The site presents a mixed chemical problem. Its helices carry acidic and basic side chains around a tyrosine, while the neighboring strands expose methionine and leucine, so a binder has to cover nonpolar surface while accommodating the charges beside it. The target is a NIPSNAP domain-containing protein, possibly a single domain of it, and the binder is a nanobody (VHH). Every structure and binding effect described here is a computational prediction, not a measurement.

Target sequence: MTSQLRIYTMKPGAMEPFVALWREHVVPARAVYGFGVTGSWTTPDGAEFVWVVEFDGDLAAFEAADKAYYDSPERAALPTSPAEYIASMDLRMLAPVA

Starting nanobody sequence: DVQLVESGGGLVQPGGSLRLSCAASGDIFIILSMGWYRQAPGKQRELVATITLYGTTEYADSVKGRFTISRDNAKNTVYLQMNSLRPEDTAVYYCNAGALTSLDDREDYWGQGTLVTVSS

Predicted structure:
């Protein structure tokens, strides 16, 4: 299991429409490529959307699937680009703590 | 509009070290990969090193053990630490980035190049 932490700083007013896009379109589109959601949160100030994406495979398999997703017709078919809502991203590969 | 700005090139003696930097700026959503290529006079541009968003690195055989690529995602910056430099490392070094723009266009970007000269 390989996991990636995704922290998005949202543009003003963008959280609600972003969460709708994410739930209805991003999550299902990533699922076609084998990705699941470990969890999702907002920070108390409402400025950041945080989620953990997971893949049942090693880092190489995660990377290959992620590249395939970014190249995919499913990603291209999103009704709005996530970039319209996101001011900045902080993406980190995670290691489990035993 | 994405711009790559290289720095750190120069003249160095054999056995010396240089650290190249390349900062990406502009209309960037995600930088999927960054890397360094080089071109010596009369030769084709060749891969030196790459690093992905996931931390996976690749090196040309000729630089393994001497060069180290690293990346600072917060600064959209890639570095190439070049140690034990040899005259055959003399070339123009080009920064490359594979990125998605805020309009979701997949693009490859290249810097203008920085000259590294290794001579006694």
């Amino acid at each position: 299991m390989t996991s990636q932490l995704r922290i998005y700083t949202m543009k003003p007013g963008a959280m609600e429409p972003f969460v709708a896009l994410w739930r209805e379109h991003v999550v299902p589109a990533r699922a076609v490529y084998g990705f699941g959601v470990t969890g999702s949160w907002t920070t108390p100030d409402g400025a950041e959307f945080v989620w953990v994406v997971e893949f049942d495979g090693d880092l190489a398999a995660f990377e290959a699937a992620d590249k395939a997703y970014y190249d995919s017709p499913e990603r291209a078919a999103l009704p709005t680009s996530p970039a319209e809502y996101i001011a900045s991203m902080d993406l980190r590969m995670l290691a489990p703590v035993a | 509009d994405v711009q790559l700005v290289e720095s750190g090139g120069g003249l160095v003696q054999p056995g010396g070290s240089l650290r190249l930097s390349c900062a990406a700026s502009g209309d960037i959503f995600i930088i999927l990969s960054m890397g360094w290529y080089r071109q010596a006079p009369g030769k084709q541009r060749e891969l030196v090193a790459t690093i992905t968003l996931y931390g996976t690195t690749e090196y040309a055989d000729s630089v393994k053990g001497r060069f180290t690529i690293s990346r600072d995602n917060a600064k959209n910056t890639v570095y190439l630490q070049m140690n034990s430099l040899r005259p055959e490392d003399t070339a123009v070094y080009y920064c490359n980035a594979g990125a998605l723009t805020s309009l979701d266009d997949r693009e490859d970007y290249w810097g203008q190049g920085t000259l590294v000269t290794v001579s006694s």

Residues are numbered sequentially along each chain, not by an antibody scheme, and all substitutions are in the binder. The starting nanobody is the first working design. Each mutant is built on the current working design and compared with it.

At the outset, CDR1 residues F29 and I30 rest on target M89, and L32 lies against target Y70. In CDR2, T52, Y54 and T56 surround target E63, and L53 meets target L91. In CDR3, L100 also touches target Y70, while D104 and R106 form salt bridges with target R75 and D71, respectively.

For the Y54→F mutant, binding is expected to be weaker than the working design's. The CDR2 tyrosine lies against target F62, E63, D66 and M93 and hydrogen-bonds to D66. Phenylalanine keeps the ring but lacks the hydroxyl, and the mutant has no reliable placement on the target. With the rest of the binder unchanged, the hydroxyl seems to help position the loop.

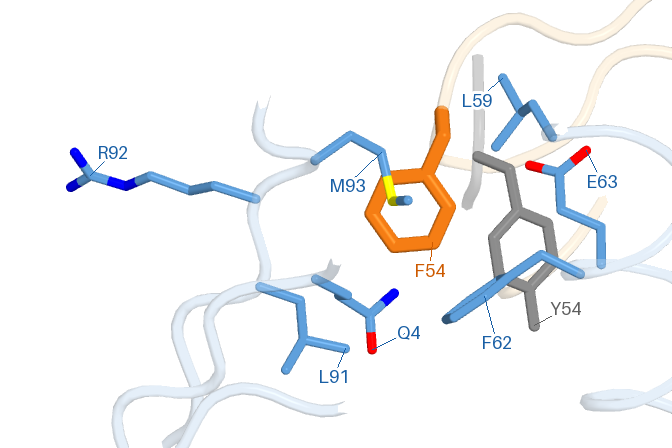
Y54→F near target F62, E63, L91 and M93, with the old side chain in gray, the new one in orange and target residues in blue. Dashes in these pictures mark polar contacts in a single prediction; only those that persist from model to model count as bonds in the text.

With T101→S, the binder is predicted to bind the target less readily. This CDR3 threonine has no lasting contact with the target, yet removing its methyl group leaves the complex poorly defined. The contacts do not explain the loss.

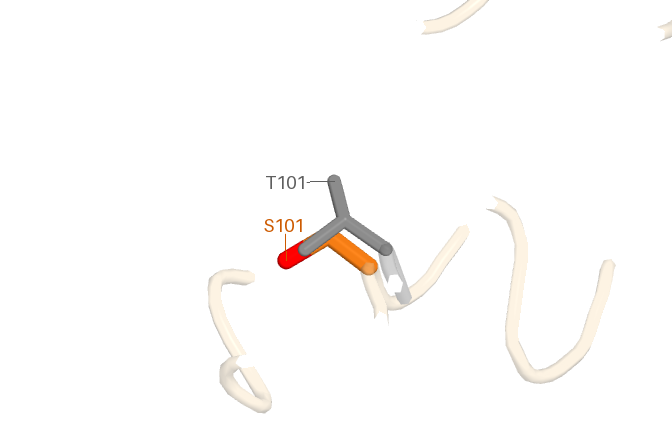
T101→S, with no target residue close enough to be drawn.

Next to the working design, the F29→L mutant is predicted to bind about equally well. The smaller CDR1 side chain gives up target P82 but keeps A83, I86 and M89, so this patch apparently does not require an aromatic ring. The binder shifts: T52 and Y54 gain hydrogen bonds to target E63 and Q4, respectively, and D105 replaces D104 as the partner of target R75. The substitution is not kept.

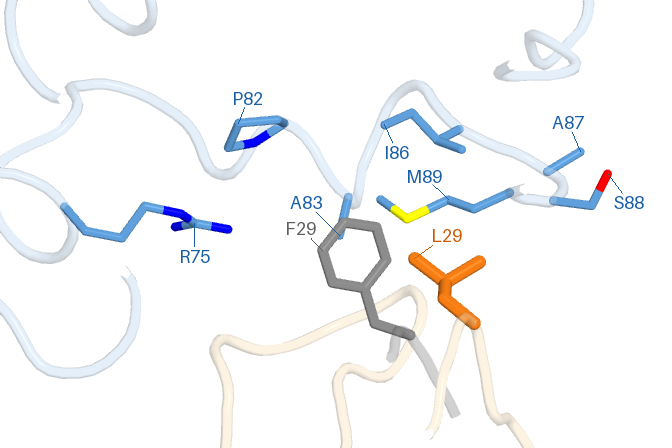
F29→L near target P82, A83, I86 and M89.

According to the prediction, I30→V makes the binder worse at holding the target. The CDR1 isoleucine rests on target M89. Valine is one carbon smaller and may cover the methionine less well, although the mutant's position is too uncertain to confirm this.

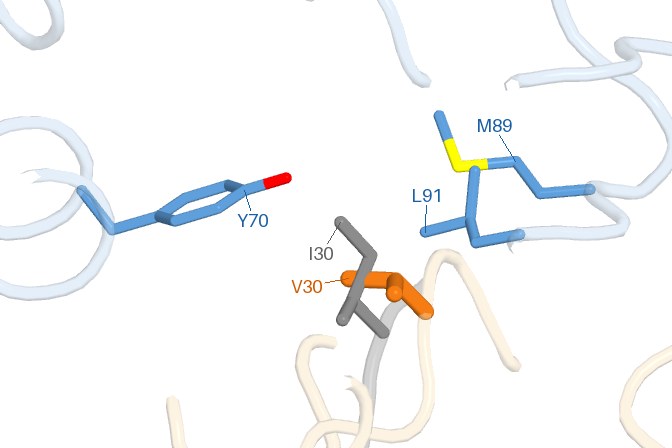
I30→V near target Y70, M89 and L91.

Applied to the working design, T56→H is predicted to disfavor binding. The CDR2 threonine hydrogen-bonds to target E63, and with histidine no dependable arrangement emerges. The bulky polar ring may fit poorly in the space that the compact threonine occupies.

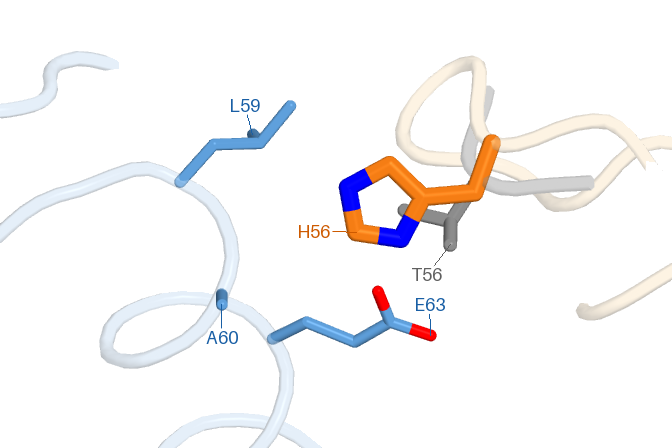
T56→H near target L59, A60 and E63.

For F29→L + L103→D + D104→T, expected binding is on par with the working design's. L29 contacts target A83 and I86, and CDR3 position 103 stays clear of the target with either side chain. T104 only grazes target A83, giving up the aspartate's salt bridge to R75 and hydrogen bond to S81. As the binder shifts, the pairing of R106 with target D71 also breaks, and Y54 leaves target D66 for Q4 and L59, while T52 gains a hydrogen bond to target E63. These gains may offset the lost salt bridges. The working design stays as it is.

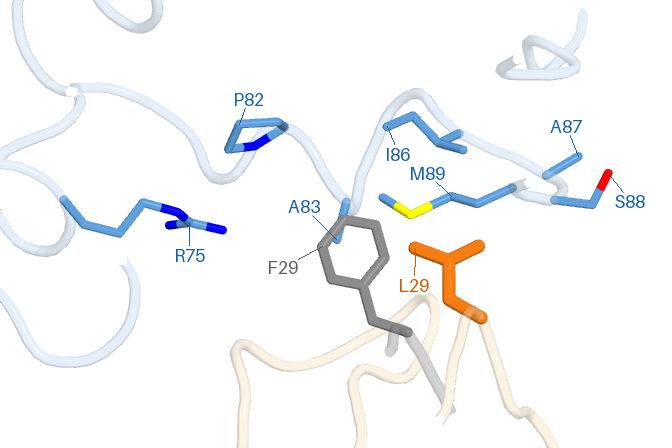
F29→L, from the triple mutant, near target P82, A83, I86 and M89.

With Y54→F + L100→H + R106→K, the binder is predicted to bind much less readily. The set removes the hydroxyl that meets target D66, puts a polar ring in place of the leucine on target Y70, and shortens the basic side chain paired with target D71. No clear binding geometry remains, and the loss cannot be divided among the substitutions.

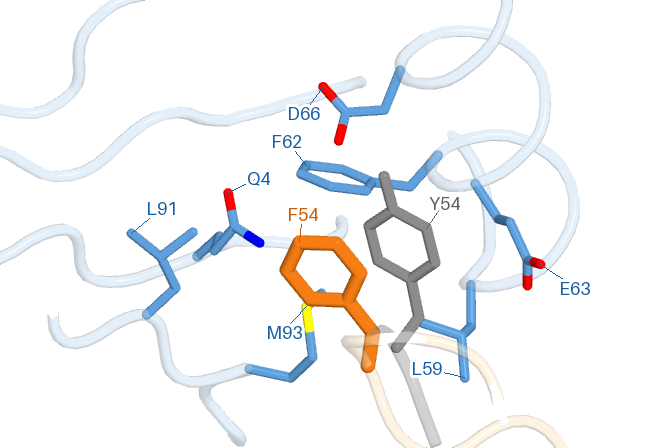
Y54→F, with the mutant overlaid on the earlier design's position, near target F62, E63, D66 and M93.

Compared with the working design, the I30→K mutant binds far worse in the prediction, and its orientation is unresolved. Lysine brings a charge to the nonpolar contact with target M89, where it would probably shed water without finding a partner. Together with the valine result, this suggests that position 30 needs both hydrophobicity and enough size.

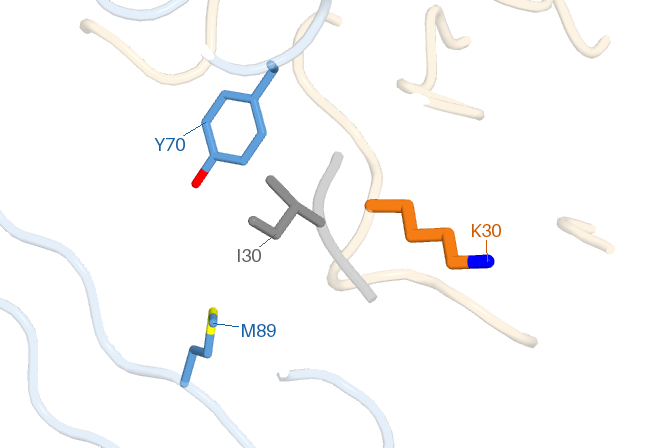
I30→K, with the mutant overlaid on the earlier design's position, near target Y70 and M89.

By prediction, Y54→F + L100→F + S102→H makes the binder much worse at holding the target. Besides removing the hydroxyl at position 54, it adds rings to CDR3, where L100 meets target Y70 and S102 skims target S81 and A83. Crowding is plausible, but the modelled complex is too uncertain to show it.

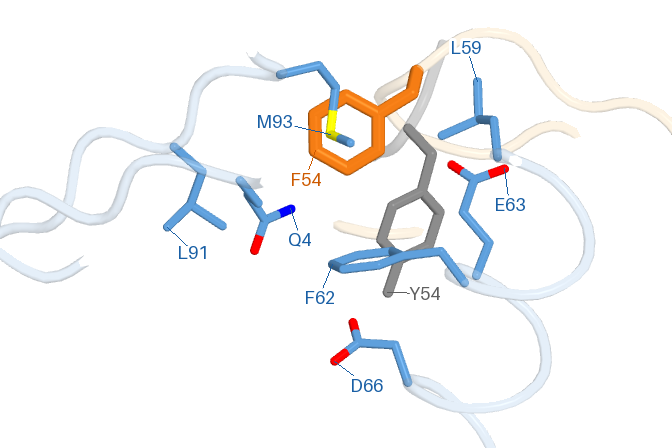
Y54→F, from the triple mutant, near target Q4, F62, E63, D66 and M93.

In the working design, L53→I + T56→D + D104→W is predicted to disfavor binding strongly. Isoleucine reshapes the contact with target L91, aspartate places a negative charge by target E63, and tryptophan removes the charge that pairs with target R75. Repulsion from E63 is a reasonable suspect, but the mutant finds no settled position and no substitution is isolated.

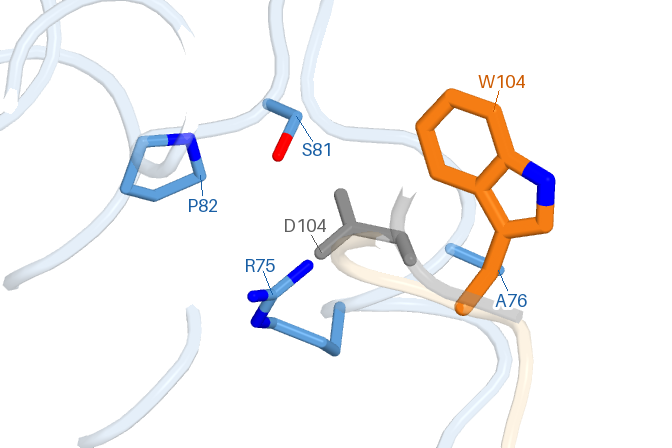
D104→W, with the mutant overlaid on the earlier design's position, near target R75, S81 and P82.

For F29→L + D104→L + R106→W, binding is expected to be weaker, and the placement is unreliable. Hydrophobic side chains replace the partners of target R75 and D71. F29→L is neutral alone, which points toward the CDR3 substitutions. However, an earlier mutant loses the same salt bridges at no net cost, so the size or shape of the replacements may matter too.

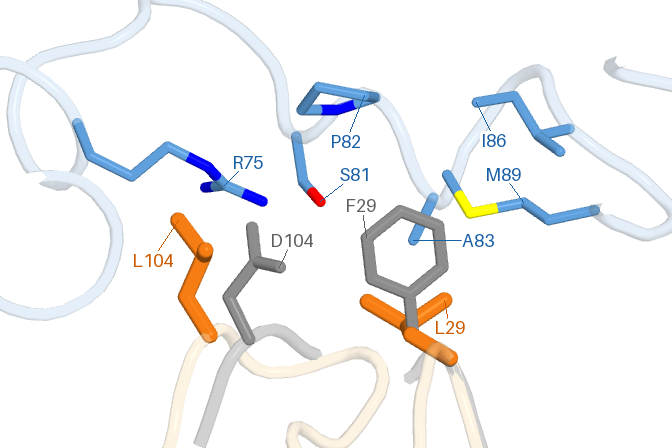
D104→L and F29→L, with the mutant overlaid on the earlier design's position, near target R75, S81, I86 and M89.

Carrying F29→Y + Y54→Q + T56→Y, the binder is predicted to bind less readily. A hydroxyl is added at the nonpolar patch around target I86, the ring lying on target F62 and M93 is removed, and a large ring replaces the threonine by target E63. Any of these could contribute, and the new contacts cannot be established.

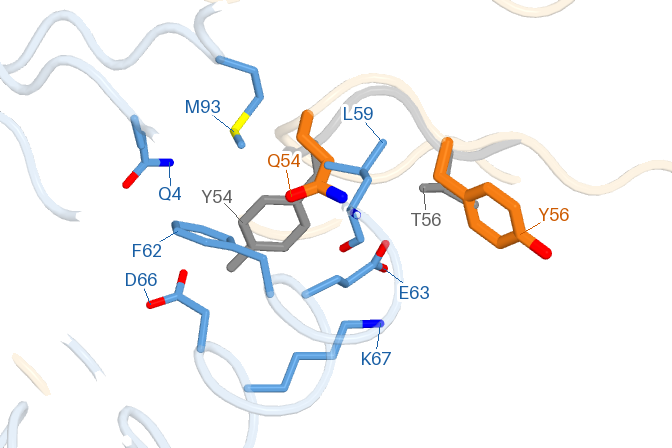
Y54→Q and T56→Y, with the mutant overlaid on the earlier design's position, near target F62, E63, D66 and M93.

Next to the working design, the F29→L + Y54→F + S102→P mutant is predicted to bind better, and it becomes the working design. The binder shifts, and F54 lies against target L59, L91, R92 and M93 instead of D66, a largely nonpolar setting suited to a ring without a hydroxyl. L29 contacts target A83, I86, S88 and M89, while P102 only brushes target A83 and E84.

Elsewhere, T52 gains a hydrogen bond to target E63, L100 reaches target M89, L53 leaves target L91, and D105 takes over the salt bridge to target R75 from D104. Since F29→L alone is neutral and Y54→F alone is unfavorable, the gain belongs to the combination. Proline may stiffen CDR3 in a helpful shape, but it is not tested separately.

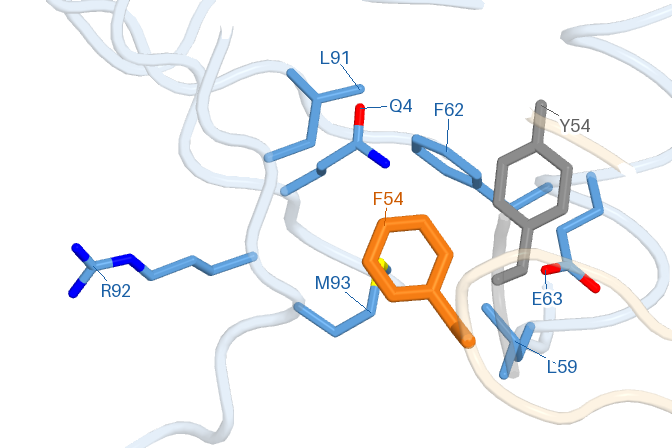
Y54→F, from the triple mutant, near target L59, L91, R92 and M93.

According to the prediction, R106→Y makes the binder better at holding the target. In the shifted complex, this CDR3 arginine no longer pairs with target D71 and instead lies on target Y70, close to the positive K67. Tyrosine keeps the Y70 contact without the charge, which probably relieves repulsion. Binder L100 also trades target Y70 for A83. The substitution is carried forward.

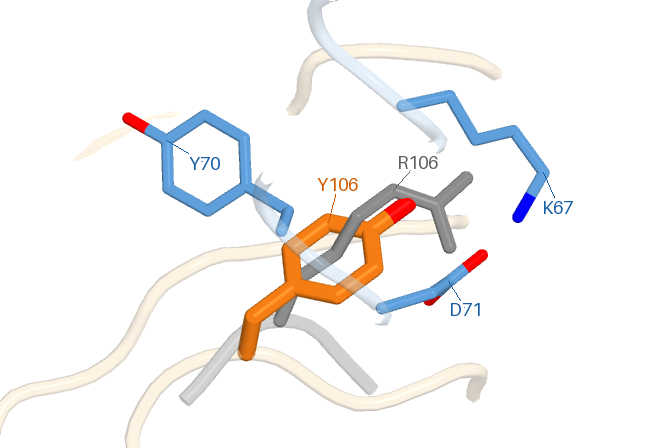
R106→Y near target K67, Y70 and D71.

Applied to this working design, I30→L + L32→D + Y106→L is predicted to disfavor binding strongly. L30 retains target M89 and L91, and L106 retains target Y70. D32, however, loses the leucine's contact with target Y70 and sits near the like-charged target D66, while L29 slips off target M89. The aspartate is the likeliest cause, though this mutant does not isolate it.

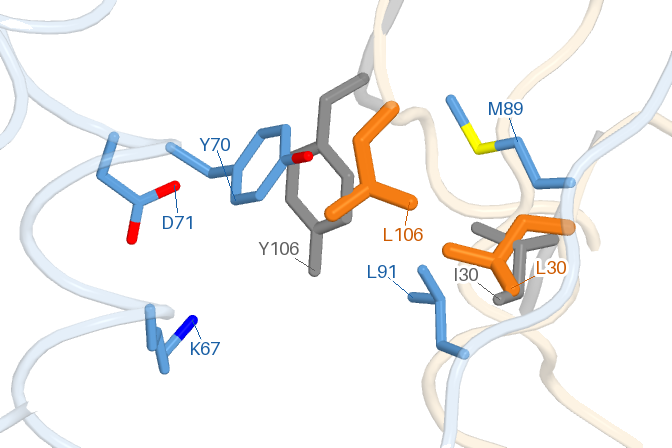
I30→L and Y106→L near target K67, Y70, M89 and L91.

For the L32→Q mutant, binding is expected to be far weaker than the working design's. Glutamine lies against target E63 instead of Y70, and L100 loses target M89, although F54 gains contact with target L59. Because a neutral polar residue is so costly, position 32 appears to need a hydrophobic side chain on Y70, beyond simply avoiding a negative charge.

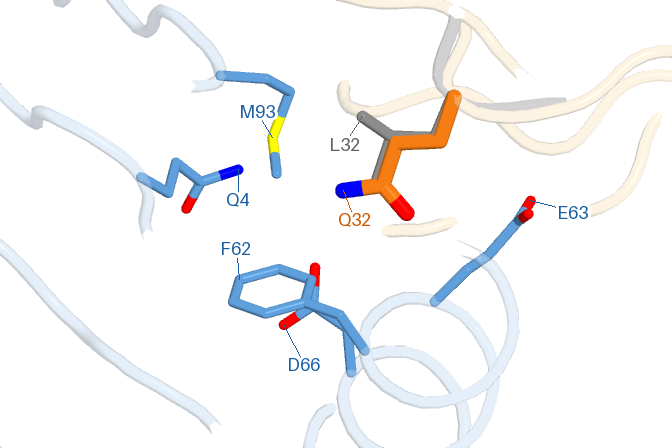
L32→Q, with the old binder overlaid on the new position, near target F62, E63 and D66.

With T56→I, the binder is predicted to bind more readily, and this mutant becomes the working design. Isoleucine gives up the hydrogen bond to target E63 and rests on target L59 and A60. Binder F54 gains contact with target L59 and E63, including a backbone hydrogen bond to the glutamate, which may replace the lost one. Isoleucine is branched like threonine and seems to suit this nonpolar spot better than histidine, although that was tested in an earlier background.

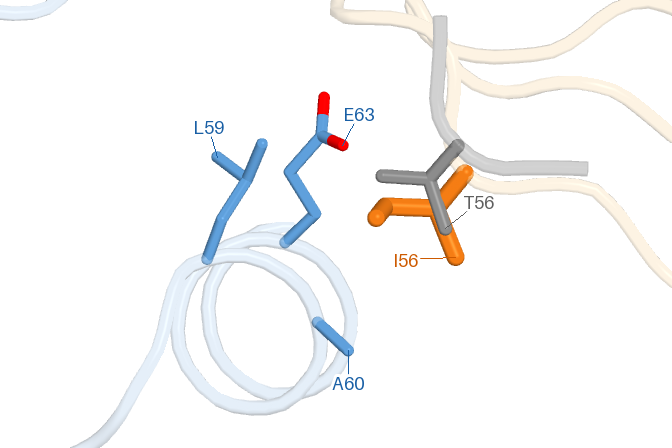
T56→I near target L59, A60 and E63.

Against the working design, the T52→N + G55→I + Y106→W mutant is predicted to bind far worse. In CDR2, it alters the threonine that hydrogen-bonds to target E63 and adds bulk at a glycine right beside that glutamate. In CDR3, it enlarges the ring on target Y70. Losing the glycine could distort the loop, but without a trustworthy complex the cause remains open.

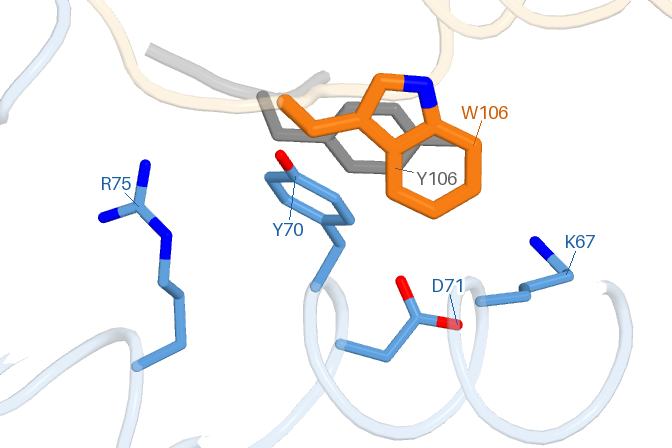
Y106→W near target K67, Y70, D71 and R75.

In the prediction, T52→Q + L53→K + L100→I makes the binder much worse at holding the target. Q52 still touches target E63 but does not hydrogen-bond to it. K53 loses the backbone hydrogen bond that L53 makes to E63 and forms no salt bridge in return. I100 keeps target Y70 but loses A83 and M89, and L29 loses target I86. New contacts between I56 and target E63, including a backbone hydrogen bond, apparently do not compensate. The share of each substitution is unknown.

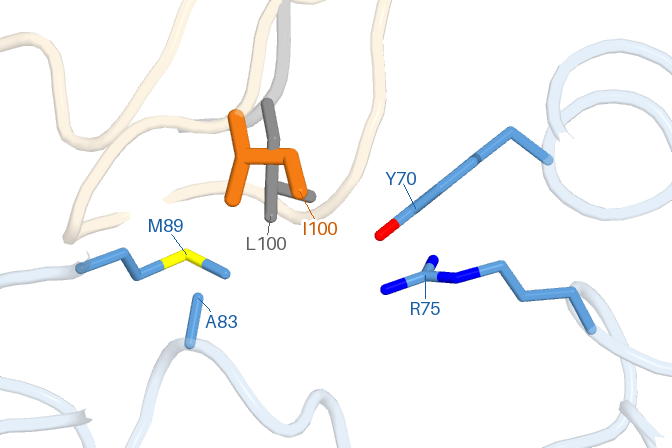
L100→I near target Y70, R75, A83 and M89.

The best design overall carries F29→L + Y54→F + T56→I + S102→P + R106→Y. It is predicted to bind far better than the starting nanobody, and its modelled interface is well defined.

Final nanobody sequence: DVQLVESGGGLVQPGGSLRLSCAASGDILIILSMGWYRQAPGKQRELVATITLFGITEYADSVKGRFTISRDNAKNTVYLQMNSLRPEDTAVYYCNAGALTPLDDYEDYWGQGTLVTVSS

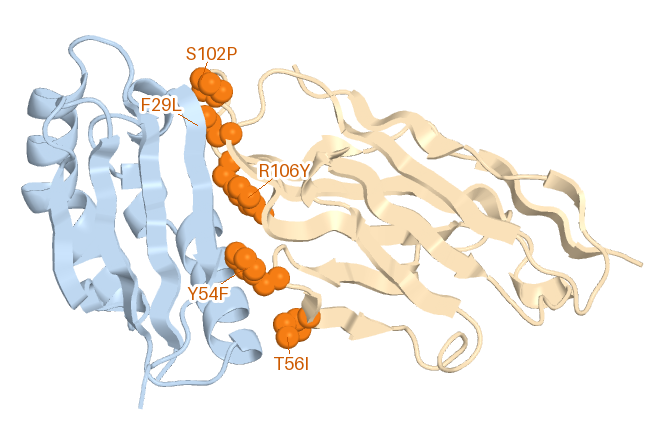
The whole final complex, with the target in pale blue, the binder in pale orange and the side chains that differ from the start as orange spheres.

For this target, the predictions favor broad hydrophobic coverage with a few well-placed polar contacts. Binder L29, I30 and L100 cover target M89 and its neighbors A83, I86 and L91. Position 29 accepts leucine or phenylalanine, while position 30 favors a nonpolar side chain larger than valine. Target Y70 is best met by leucines at positions 32 and 100 and an uncharged residue such as tyrosine at 106. In CDR2, F54 and I56 cover the surface around target L59 and M93, with phenylalanine favored only alongside L29 and P102. Target E63 takes hydrogen bonds from the small polar T52 and from the backbone of L53 and F54, and binder D105 pairs with target R75 and S81.

The predictions argue against polar or charged side chains at binder positions 30 and 32, histidine at 56, serine at 101 and, once the binder has shifted, a positive charge beside target K67. On the weaker evidence of combined substitutions, they also disfavor acids near target E63 or D66 and added bulk at positions 52 and 55.